Substitutions in an antibody Fv against ferrous iron transport protein A

The target is bacterial ferrous iron transport protein A: MILNKRPVFSNRSPRTHSLSTVPAGTTVRIGAVEGDRTTRFRLLELGFTPGQEITPVASAPFGGPVAVALRGTIVALRSAEADCIRL

The starting Fv, numbered sequentially along each chain: VH: QVQLVQSGAEVKKPGASVKVSCKASGYTFTSYIAQWVRQAPGQGLEWMGEIYPEVDVTEYTENFKDRVTMTRDTSTSTVYMELSSLRSEDTAVYYCAREDKEYYINFRSDVWGQGTLVTVSS VL: DIQMTQSPSSLSASVGDRVTITCGASENINNKVNWYQQKPGKAPKLLIYGASNLADGVPSRFSGSGSGTDFTLTISSLQPEDFATYYCQNNLSIYITFGQGTKVEIK

Structure prediction before any mutation:
Amino acid sequence: MILNKRPVFSNRSPRTHSLSTVPAGTTVRIGAVEGDRTTRFRLLELGFTPGQEITPVASAPFGGPVAVALRGTIVALRSAEADCIRL
Amino acid sequence: QVQLVQSGAEVKKPGASVKVSCKASGYTFTSYIAQWVRQAPGQGLEWMGEIYPEVDVTEYTENFKDRVTMTRDTSTSTVYMELSSLRSEDTAVYYCAREDKEYYINFRSDVWGQGTLVTVSS
Amino acid sequence: DIQMTQSPSSLSASVGDRVTITCGASENINNKVNWYQQKPGKAPKLLIYGASNLADGVPSRFSGSGSGTDFTLTISSLQPEDFATYYCQNNLSIYITFGQGTKVEIK
Repeated sequence: MILNKRPVFSNRSPRTHSLSTVPAGTTVRIGAVEGDRTTRFRLLELGFTPGQEITPVASAPFGGPVAVALRGTIVALRSAEADCIRL
Repeated sequence: QVQLVQSGAEVKKPGASVKVSCKASGYTFTSYIAQWVRQAPGQGLEWMGEIYPEVDVTEYTENFKDRVTMTRDTSTSTVYMELSSLRSEDTAVYYCAREDKEYYINFRSDVWGQGTLVTVSS
Repeated sequence: DIQMTQSPSSLSASVGDRVTITCGASENINNKVNWYQQKPGKAPKLLIYGASNLADGVPSRFSGSGSGTDFTLTISSLQPEDFATYYCQNNLSIYITFGQGTKVEIK
């Protein structure tokens, strides 16, 4: 269930609902953190919690890391980790 | 000397709520996940959900998400599970457990509370 | 949710027997399986974590193996105190699931 469950949004594209799709400089609020327990726990411990505001600030090309502003610091996420952060 | 001590047995009528407490001692309370698992008479273990006290984040299984609330009080190192709209099938022993995450590699529930019998009868 | 299916549901065995309990996961969970022992009226007790690691204080006659979808708990020489119900647990996914349990009884 968890690994294959993503929020279903009537009348909305699923691909617009993860951090990976947010343009640099756009502040968003975290809805949920998905992934396996290892990934989820690590993201939560870094401060990526439901309701938290975050702003992607840079990304490396071709699926490279995403730099994310979080509570006044910059955190680098792998693209797979950014995919786990649902808006 | 790590231990979890749960509140005593409860008898409830259908439609009521119950709040079971689980007091932790002997470890850094906020550093471990707290689990809730129940067991109806003669049945297996059923995971209800968990709470991460450090960041106050919960996860509940689909079966309980509409009726369960898990909370914590960091000043008393205590987690709580409240189950509302009780039915006779909610009669069970309710366990809390500490889950060690060992650097996010080997999650395991290594310490369990003694269990709290909740009986729901007309 | 990842389903964990134990086999057998129950078994009878004599002291000294080798006992094997299996657990199948509905999808690949790598090595993220724990095993718990539960005696009547008691809380579960951790035996094995990460498919094959023996928990502290657990006798060496207990062992675990497997990866992917197929996992095994083995008791090499059953002792009187091993009569209990055994549960496997998936903890790869965000929602934890248990197998239905295997009751080990004295013949």

Every structure and binding call here comes from prediction rather than measurement.

Trial 1 makes three VH substitutions: E to Q at position 50, Y to N at 104 and F to W at 107. E50 forms a salt bridge with target R37, while Y104 and F107 flank target T38 and F41. If these were the only differences from the starting design, our initial template, would predicted binding remain the same?

Result: No, it would drop sharply. The variant has no reliable pose. Losing a charge and reshaping the aromatic contacts could both hurt, but their effects cannot be separated.

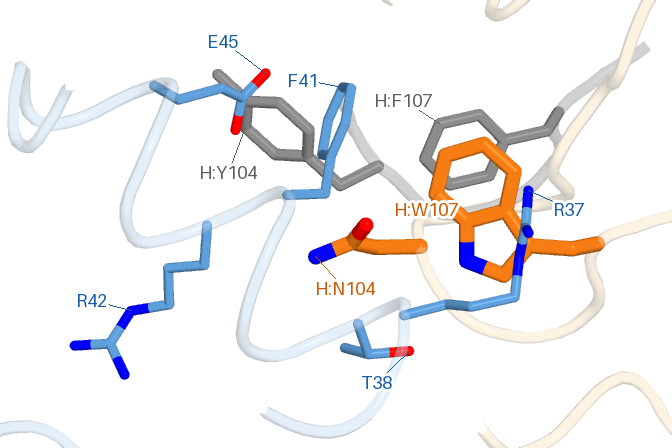
VH Y to N at 104 and F to W at 107 near target R37, T38, F41, R42 and E45, with old side chains gray, new ones orange and target residues blue. In every panel, a dashed line is a polar contact in that particular model; the description keeps to bonds found in a majority of the models.

Trial 2 changes F to L at VH position 29, N to V at VL 91 and L to Q at VL 92. F29 has no steady target contact and N91 grazes target R37. L92 rests against target D36 and hydrogen-bonds to R37, backbone to backbone. What is this likely to do to binding?

Result: Enhance it, by prediction, so this becomes the template. L29 and V91 behave like their predecessors, and Q92 keeps the backbone bond but leaves D36. These contacts do not explain the gain.

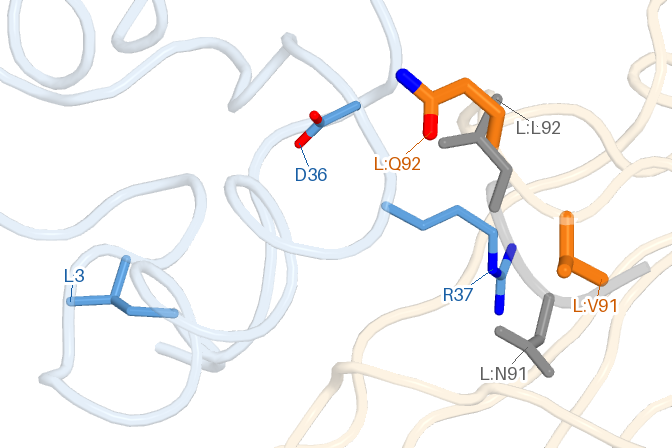
VL L to Q at 92 and N to V at 91, with target L3, D36 and R37.

Trial 3 changes Y to M at VH position 52, V to Q at VH 55 and I to D at VL 96. Y52 touches target F41 and hydrogen-bonds to target E45, V55 meets target T49, and I96 lies against target R37. Is the variant predicted to bind better, worse or the same?

Result: Far worse. M52 touches F41 and target L44 but loses the hydrogen bond, Q55 stays on T49, and VL I94 loses target G35. D96 gains a salt bridge to R37, yet burying another acid near those already serving that arginine may be costly.

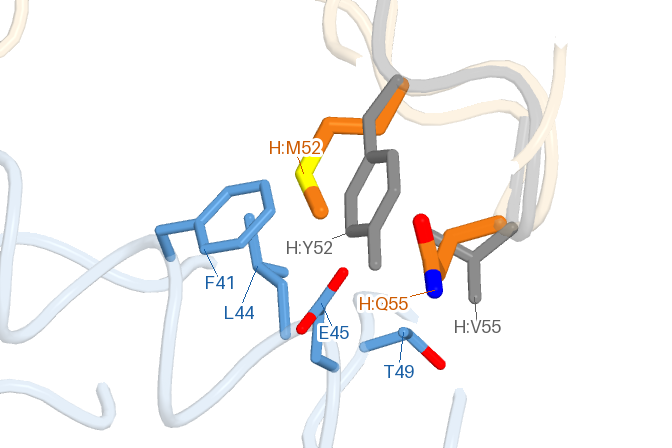
VH Y to M at 52 and V to Q at 55 near target F41, L44, E45 and T49, with the old binder overlaid on the new pose.

Trial 4 changes E to W at VH position 50, the salt-bridge partner of target R37. With only this difference from the template, would predicted binding hold steady?

Result: No, it would fall steeply, with no dependable pose. Tryptophan cannot balance the arginine's charge and may also be too bulky here.

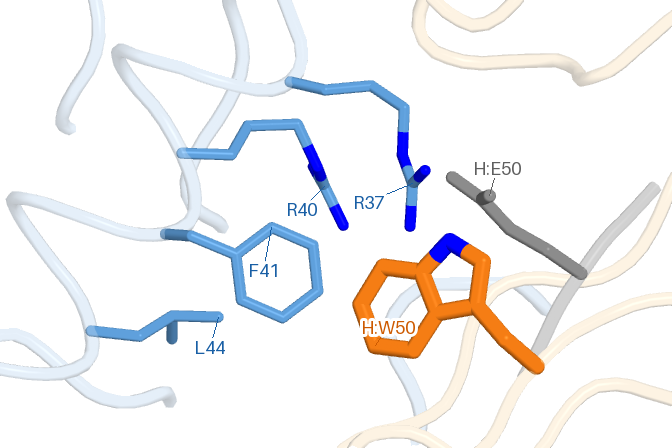
VH E to W at 50, with target R37, R40, F41 and L44.

Trial 5 changes E to Q at VH position 50, V to W at VH 57 and Q to W at VL 92. E50 pairs with target R37, V57 touches target L44 and T49, and Q92 bonds to the R37 backbone. What is the likely effect on binding?

Result: A large predicted loss, again without a trustworthy pose. The shared feature with trials 1 and 4 is removal of the acid at 50, though the tryptophans may contribute.

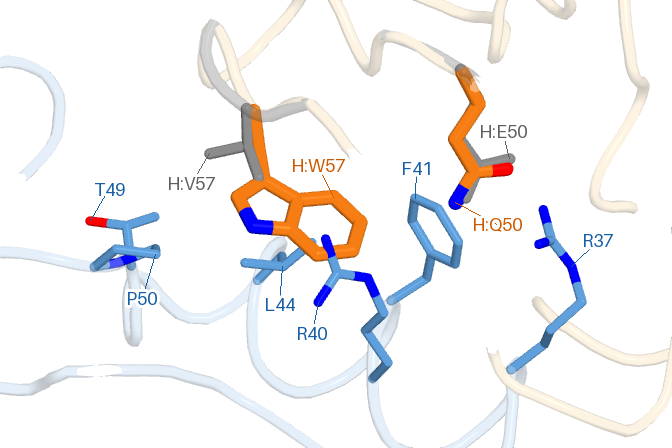
VH V to W at 57 and E to Q at 50, overlaid on the template's pose near target R37, R40, F41, L44, T49 and P50.

Trial 6 changes I to Q at VL position 94. I94 touches target E34, G35 and R40, and has a backbone hydrogen bond with target R37. Should this variant bind better, worse or the same as the template?

Result: Better, as modelled, and it becomes the template. Q94 still meets E34 and R40, and now hydrogen-bonds to the G35 backbone instead of R37. An amide probably suits this polar loop better than a hydrocarbon does.

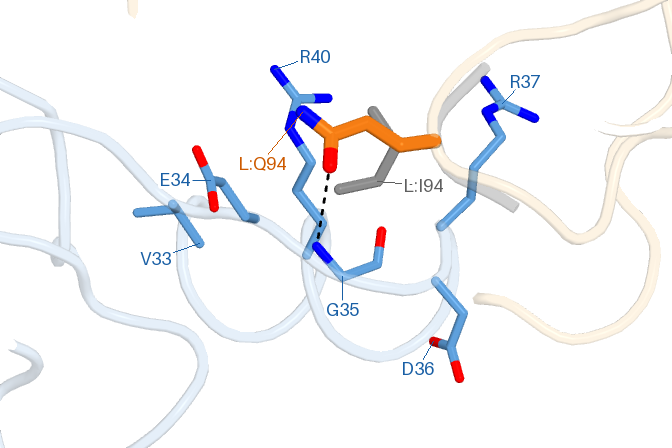
VL I to Q at 94, with target E34, G35, D36, R37 and R40.

Trial 7 changes Q to Y at VL position 92, whose backbone bonds to that of target R37. If nothing else differed, would predicted binding stay the same?

Result: Yes, roughly, so the template stands. Y92 adds contact with target D36 and keeps the bond, which needs no particular side chain and may be what matters here.

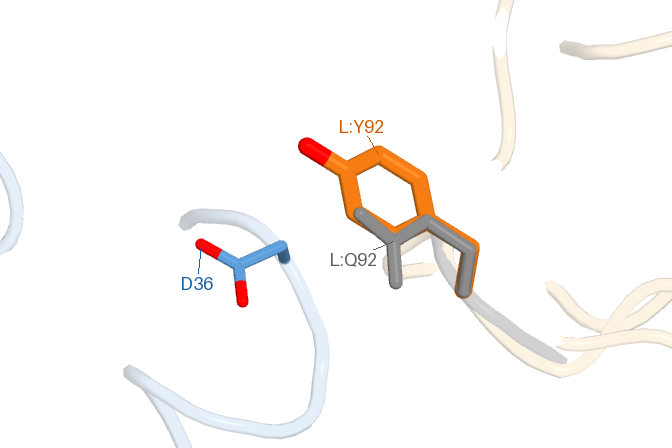
VL Q to Y at 92 beside target D36.

Trial 8 changes I to V at VH position 33, V to Y at VH 55 and Q to K at VL 92. The old residues meet target F41, T49 and the R37 backbone, respectively. What are these substitutions likely to do to binding?

Result: Little or nothing, by prediction. The old contacts survive, Y55 also reaches target L44, and K92 adds a salt bridge to target D36. That pair may gain little over contact with water, or the substitutions may offset each other.

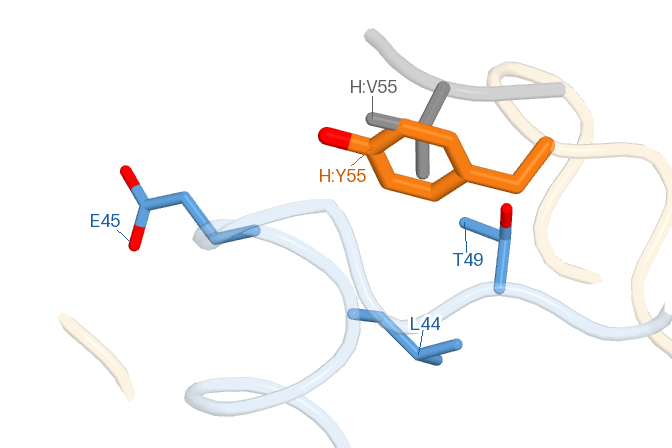
VH V to Y at 55, with target L44, E45 and T49.

Trial 9 changes Q to L at VL position 94. Q94 lies against target E34 and R40 and hydrogen-bonds to the target G35 backbone. Is predicted binding better, worse or the same?

Result: Worse. L94 retains only R40. Both leucine and isoleucine trail glutamine here, suggesting that its polar tip is what counts.

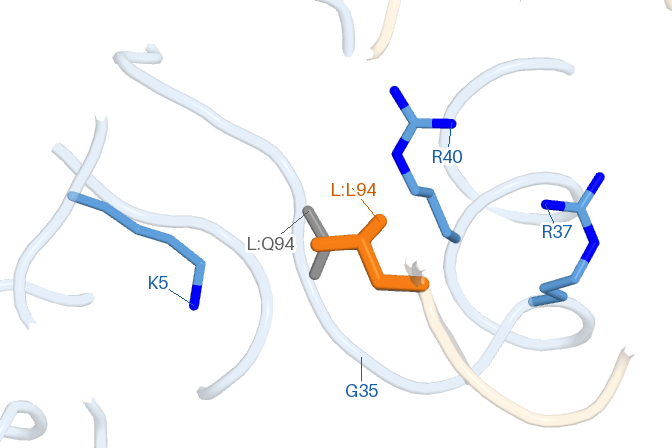
VL Q to L at 94 near target K5, G35, R37 and R40, with the old binder overlaid on the new pose.

Trial 10 changes V to L at VH position 55, Y to G at VH 103 and Q to Y at VL 92. V55 touches target T49, Y103 makes no steady contact, and Q92 bonds to the target R37 backbone. Would predicted binding remain the same?

Result: No, it would increase, making this the template. L55 shifts to target L44, G103 brushes target R42, and Y92 adds target D36 while keeping its bond. VH K101 loses its salt bridge to target E45. Since Y92 alone changed little, the gain may come from leucine's hydrophobic fit, glycine's flexibility or the combination.

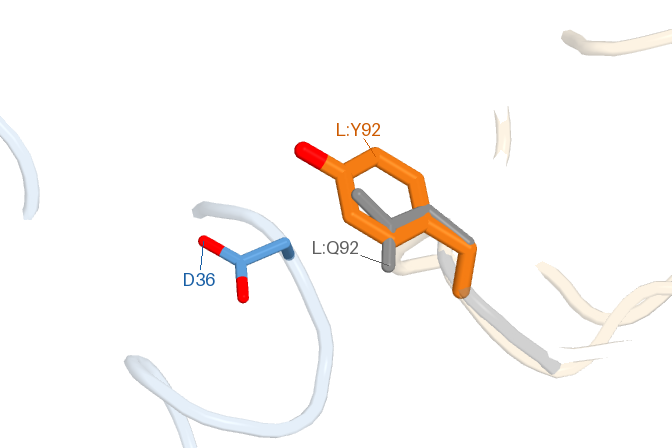
VL Q to Y at 92 next to target D36.

Trial 11 changes N to S at VL position 31, which has no steady target contact. What is that likely to do to binding?

Result: Nothing much is predicted. S31 also stays clear of the target, so the interface probably does not notice.

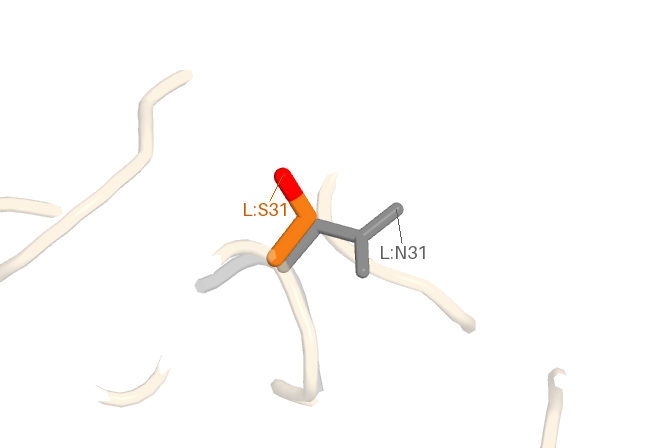
VL N to S at 31, with no target residue close enough to draw.

Trial 12 changes E to R at VH position 54. E54 makes no steady contact in the template, though it started out near the like-charged target E45. Is the variant expected to bind better, worse or the same?

Result: About the same. R54 forms a salt bridge with E45, but shedding water and immobilizing a long side chain may cancel the benefit.

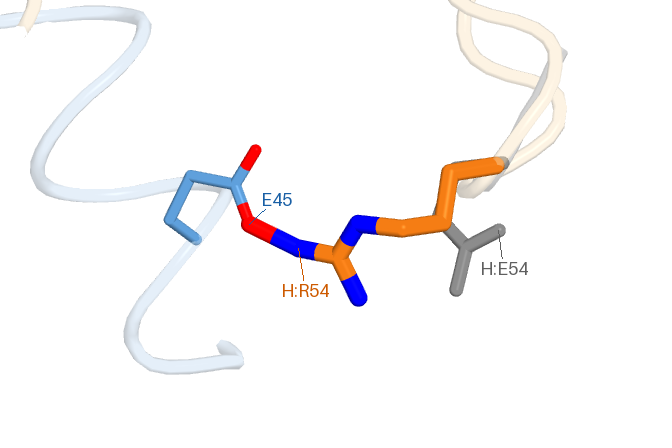
VH E to R at 54 beside target E45.

Trial 13 changes V to L at VL position 33, a residue without steady target contact. With this difference alone, would predicted binding be unchanged?

Result: Yes, essentially. L33 makes no steady contact either, and the Fv seems to accommodate the slightly larger side chain.

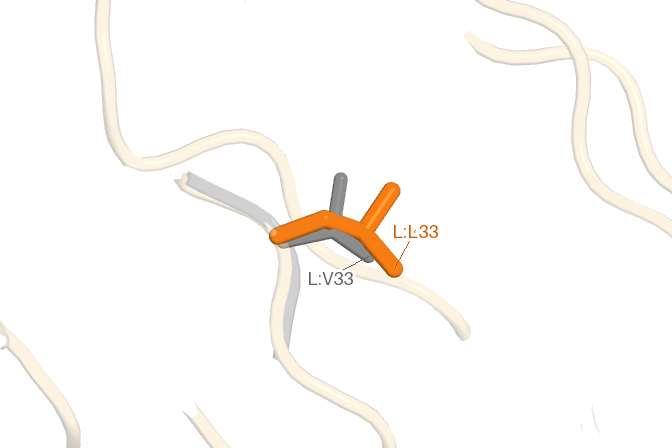
VL V to L at 33, with no target residue within drawing range.

Trial 14 changes S to D at VH position 31, E to R at VH 54 and V to L at VL 33. None of the old residues steadily touches the target. What is the combination likely to do to binding?

Result: Leave it about level, as computed. R54 again pairs with target E45 without evident benefit, while D31 and L33 stay off the interface.

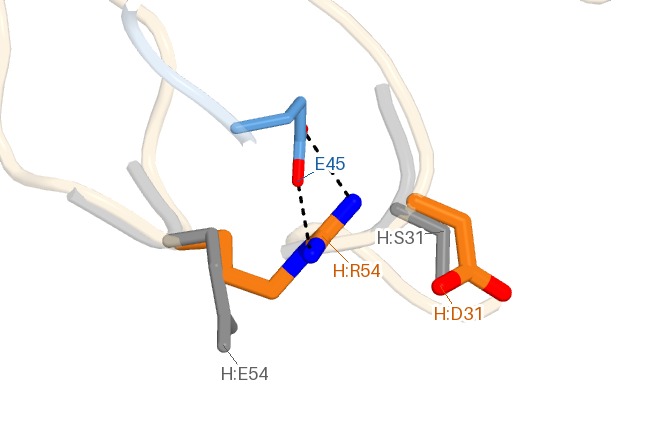
VH E to R at 54 and S to D at 31, with target E45.

Trial 15 changes F to P at VH position 107, N-terminal to the end of CDR-H3, along with V to A at VL 91 and Y to F at VL 95. F107 nestles against target R37, T38 and F41, V91 grazes R37, and Y95 grazes target R12. Is predicted binding better, worse or the same?

Result: Much worse. P107 keeps only R37, A91 still grazes it, and F95 loses R12. VL Q94 gains a backbone hydrogen bond with R37. Losing the aromatic ring at 107 is the likeliest cause, though it is not tested alone.

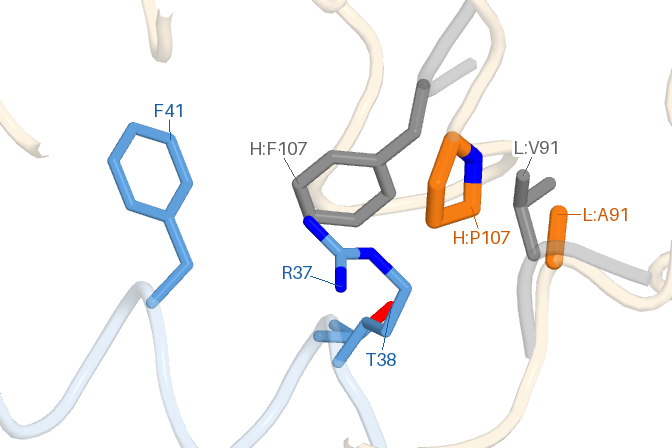
VH F to P at 107 and VL V to A at 91, with target R37, T38 and F41.

Trial 16 changes S to D at VH position 31, where serine has no steady target contact. On its own, would this leave predicted binding the same?

Result: Yes, more or less. D31 finds no target partner, so its charge probably matters little.

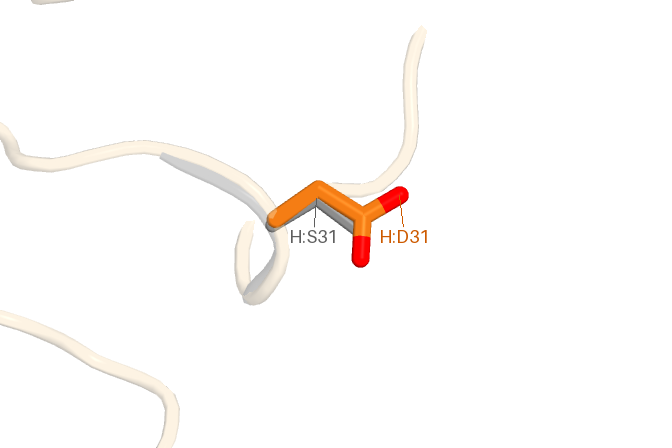
VH S to D at 31, with the old binder overlaid on the new pose and no target residue near enough to draw.

Trial 17 makes three VH substitutions: V to Y at position 57, E to W at 99 and G to Y at 103. V57 touches target L44, E99 forms a salt bridge with target R37, and G103 brushes target R42. What are they likely to do to binding?

Result: Diminish it greatly, by prediction. Y57 keeps L44, reaches target P50 and hydrogen-bonds to target R40, but W99 only skims R37 and Y103 has no steady contact. VH Y104 no longer lies against target T38, and VL Q94 loses target E34 and G35. The missing salt bridge and added bulk plausibly unsettle the interface.

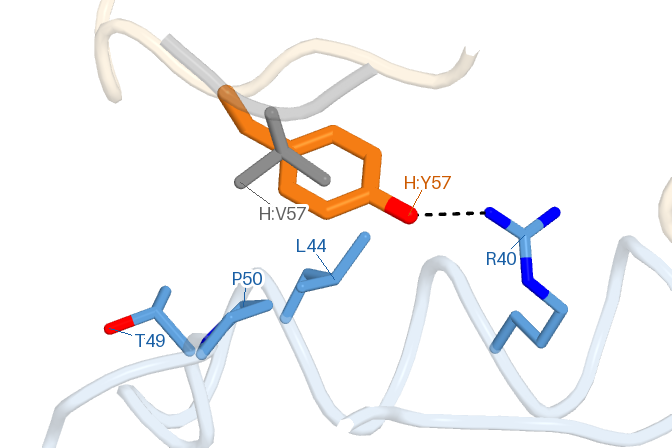
VH V to Y at 57, with target R40, L44, T49 and P50.

The best design overall comes from trial 10. It carries VH L29, L55 and G103 and VL V91, Y92 and Q94, and is predicted to bind far better than the start, with a confidently modelled interface.

Its sequence: VH: QVQLVQSGAEVKKPGASVKVSCKASGYTLTSYIAQWVRQAPGQGLEWMGEIYPELDVTEYTENFKDRVTMTRDTSTSTVYMELSSLRSEDTAVYYCAREDKEGYINFRSDVWGQGTLVTVSS VL: DIQMTQSPSSLSASVGDRVTITCGASENINNKVNWYQQKPGKAPKLLIYGASNLADGVPSRFSGSGSGTDFTLTISSLQPEDFATYYCQNVYSQYITFGQGTKVEIK

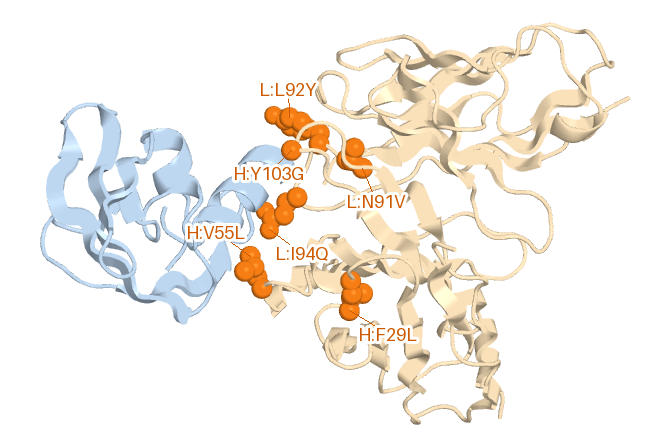
The final complex, target pale blue and binder pale orange, with side chains that differ from the start as orange spheres.

The predictions favor acids facing the target's helical arginines: VH E50 and E99 for R37, and VH E50 and E59 for R40. They favor aromatic VH Y52, Y104 and F107 around target F41, with Y52 hydrogen-bonding to target E45 and Y104 to T38. Aliphatic side chains complete the fit, with VH I33 at target F41, VH L55 and V57 at L44, and VL I96 at R37. At the neighboring target loop, they prefer glutamine at VL 94 for the G35 backbone, while VL 92 accepts varied side chains and keeps its backbone bond to R37.

They argue against tryptophan at VH 50 and leucine or isoleucine at VL 94. Evidence from combined substitutions also warns against removing the acid at VH 99, replacing the central aromatics or adding an acid at VL 96. Extra salt bridges to target D36 or E45 bring no clear predicted gain.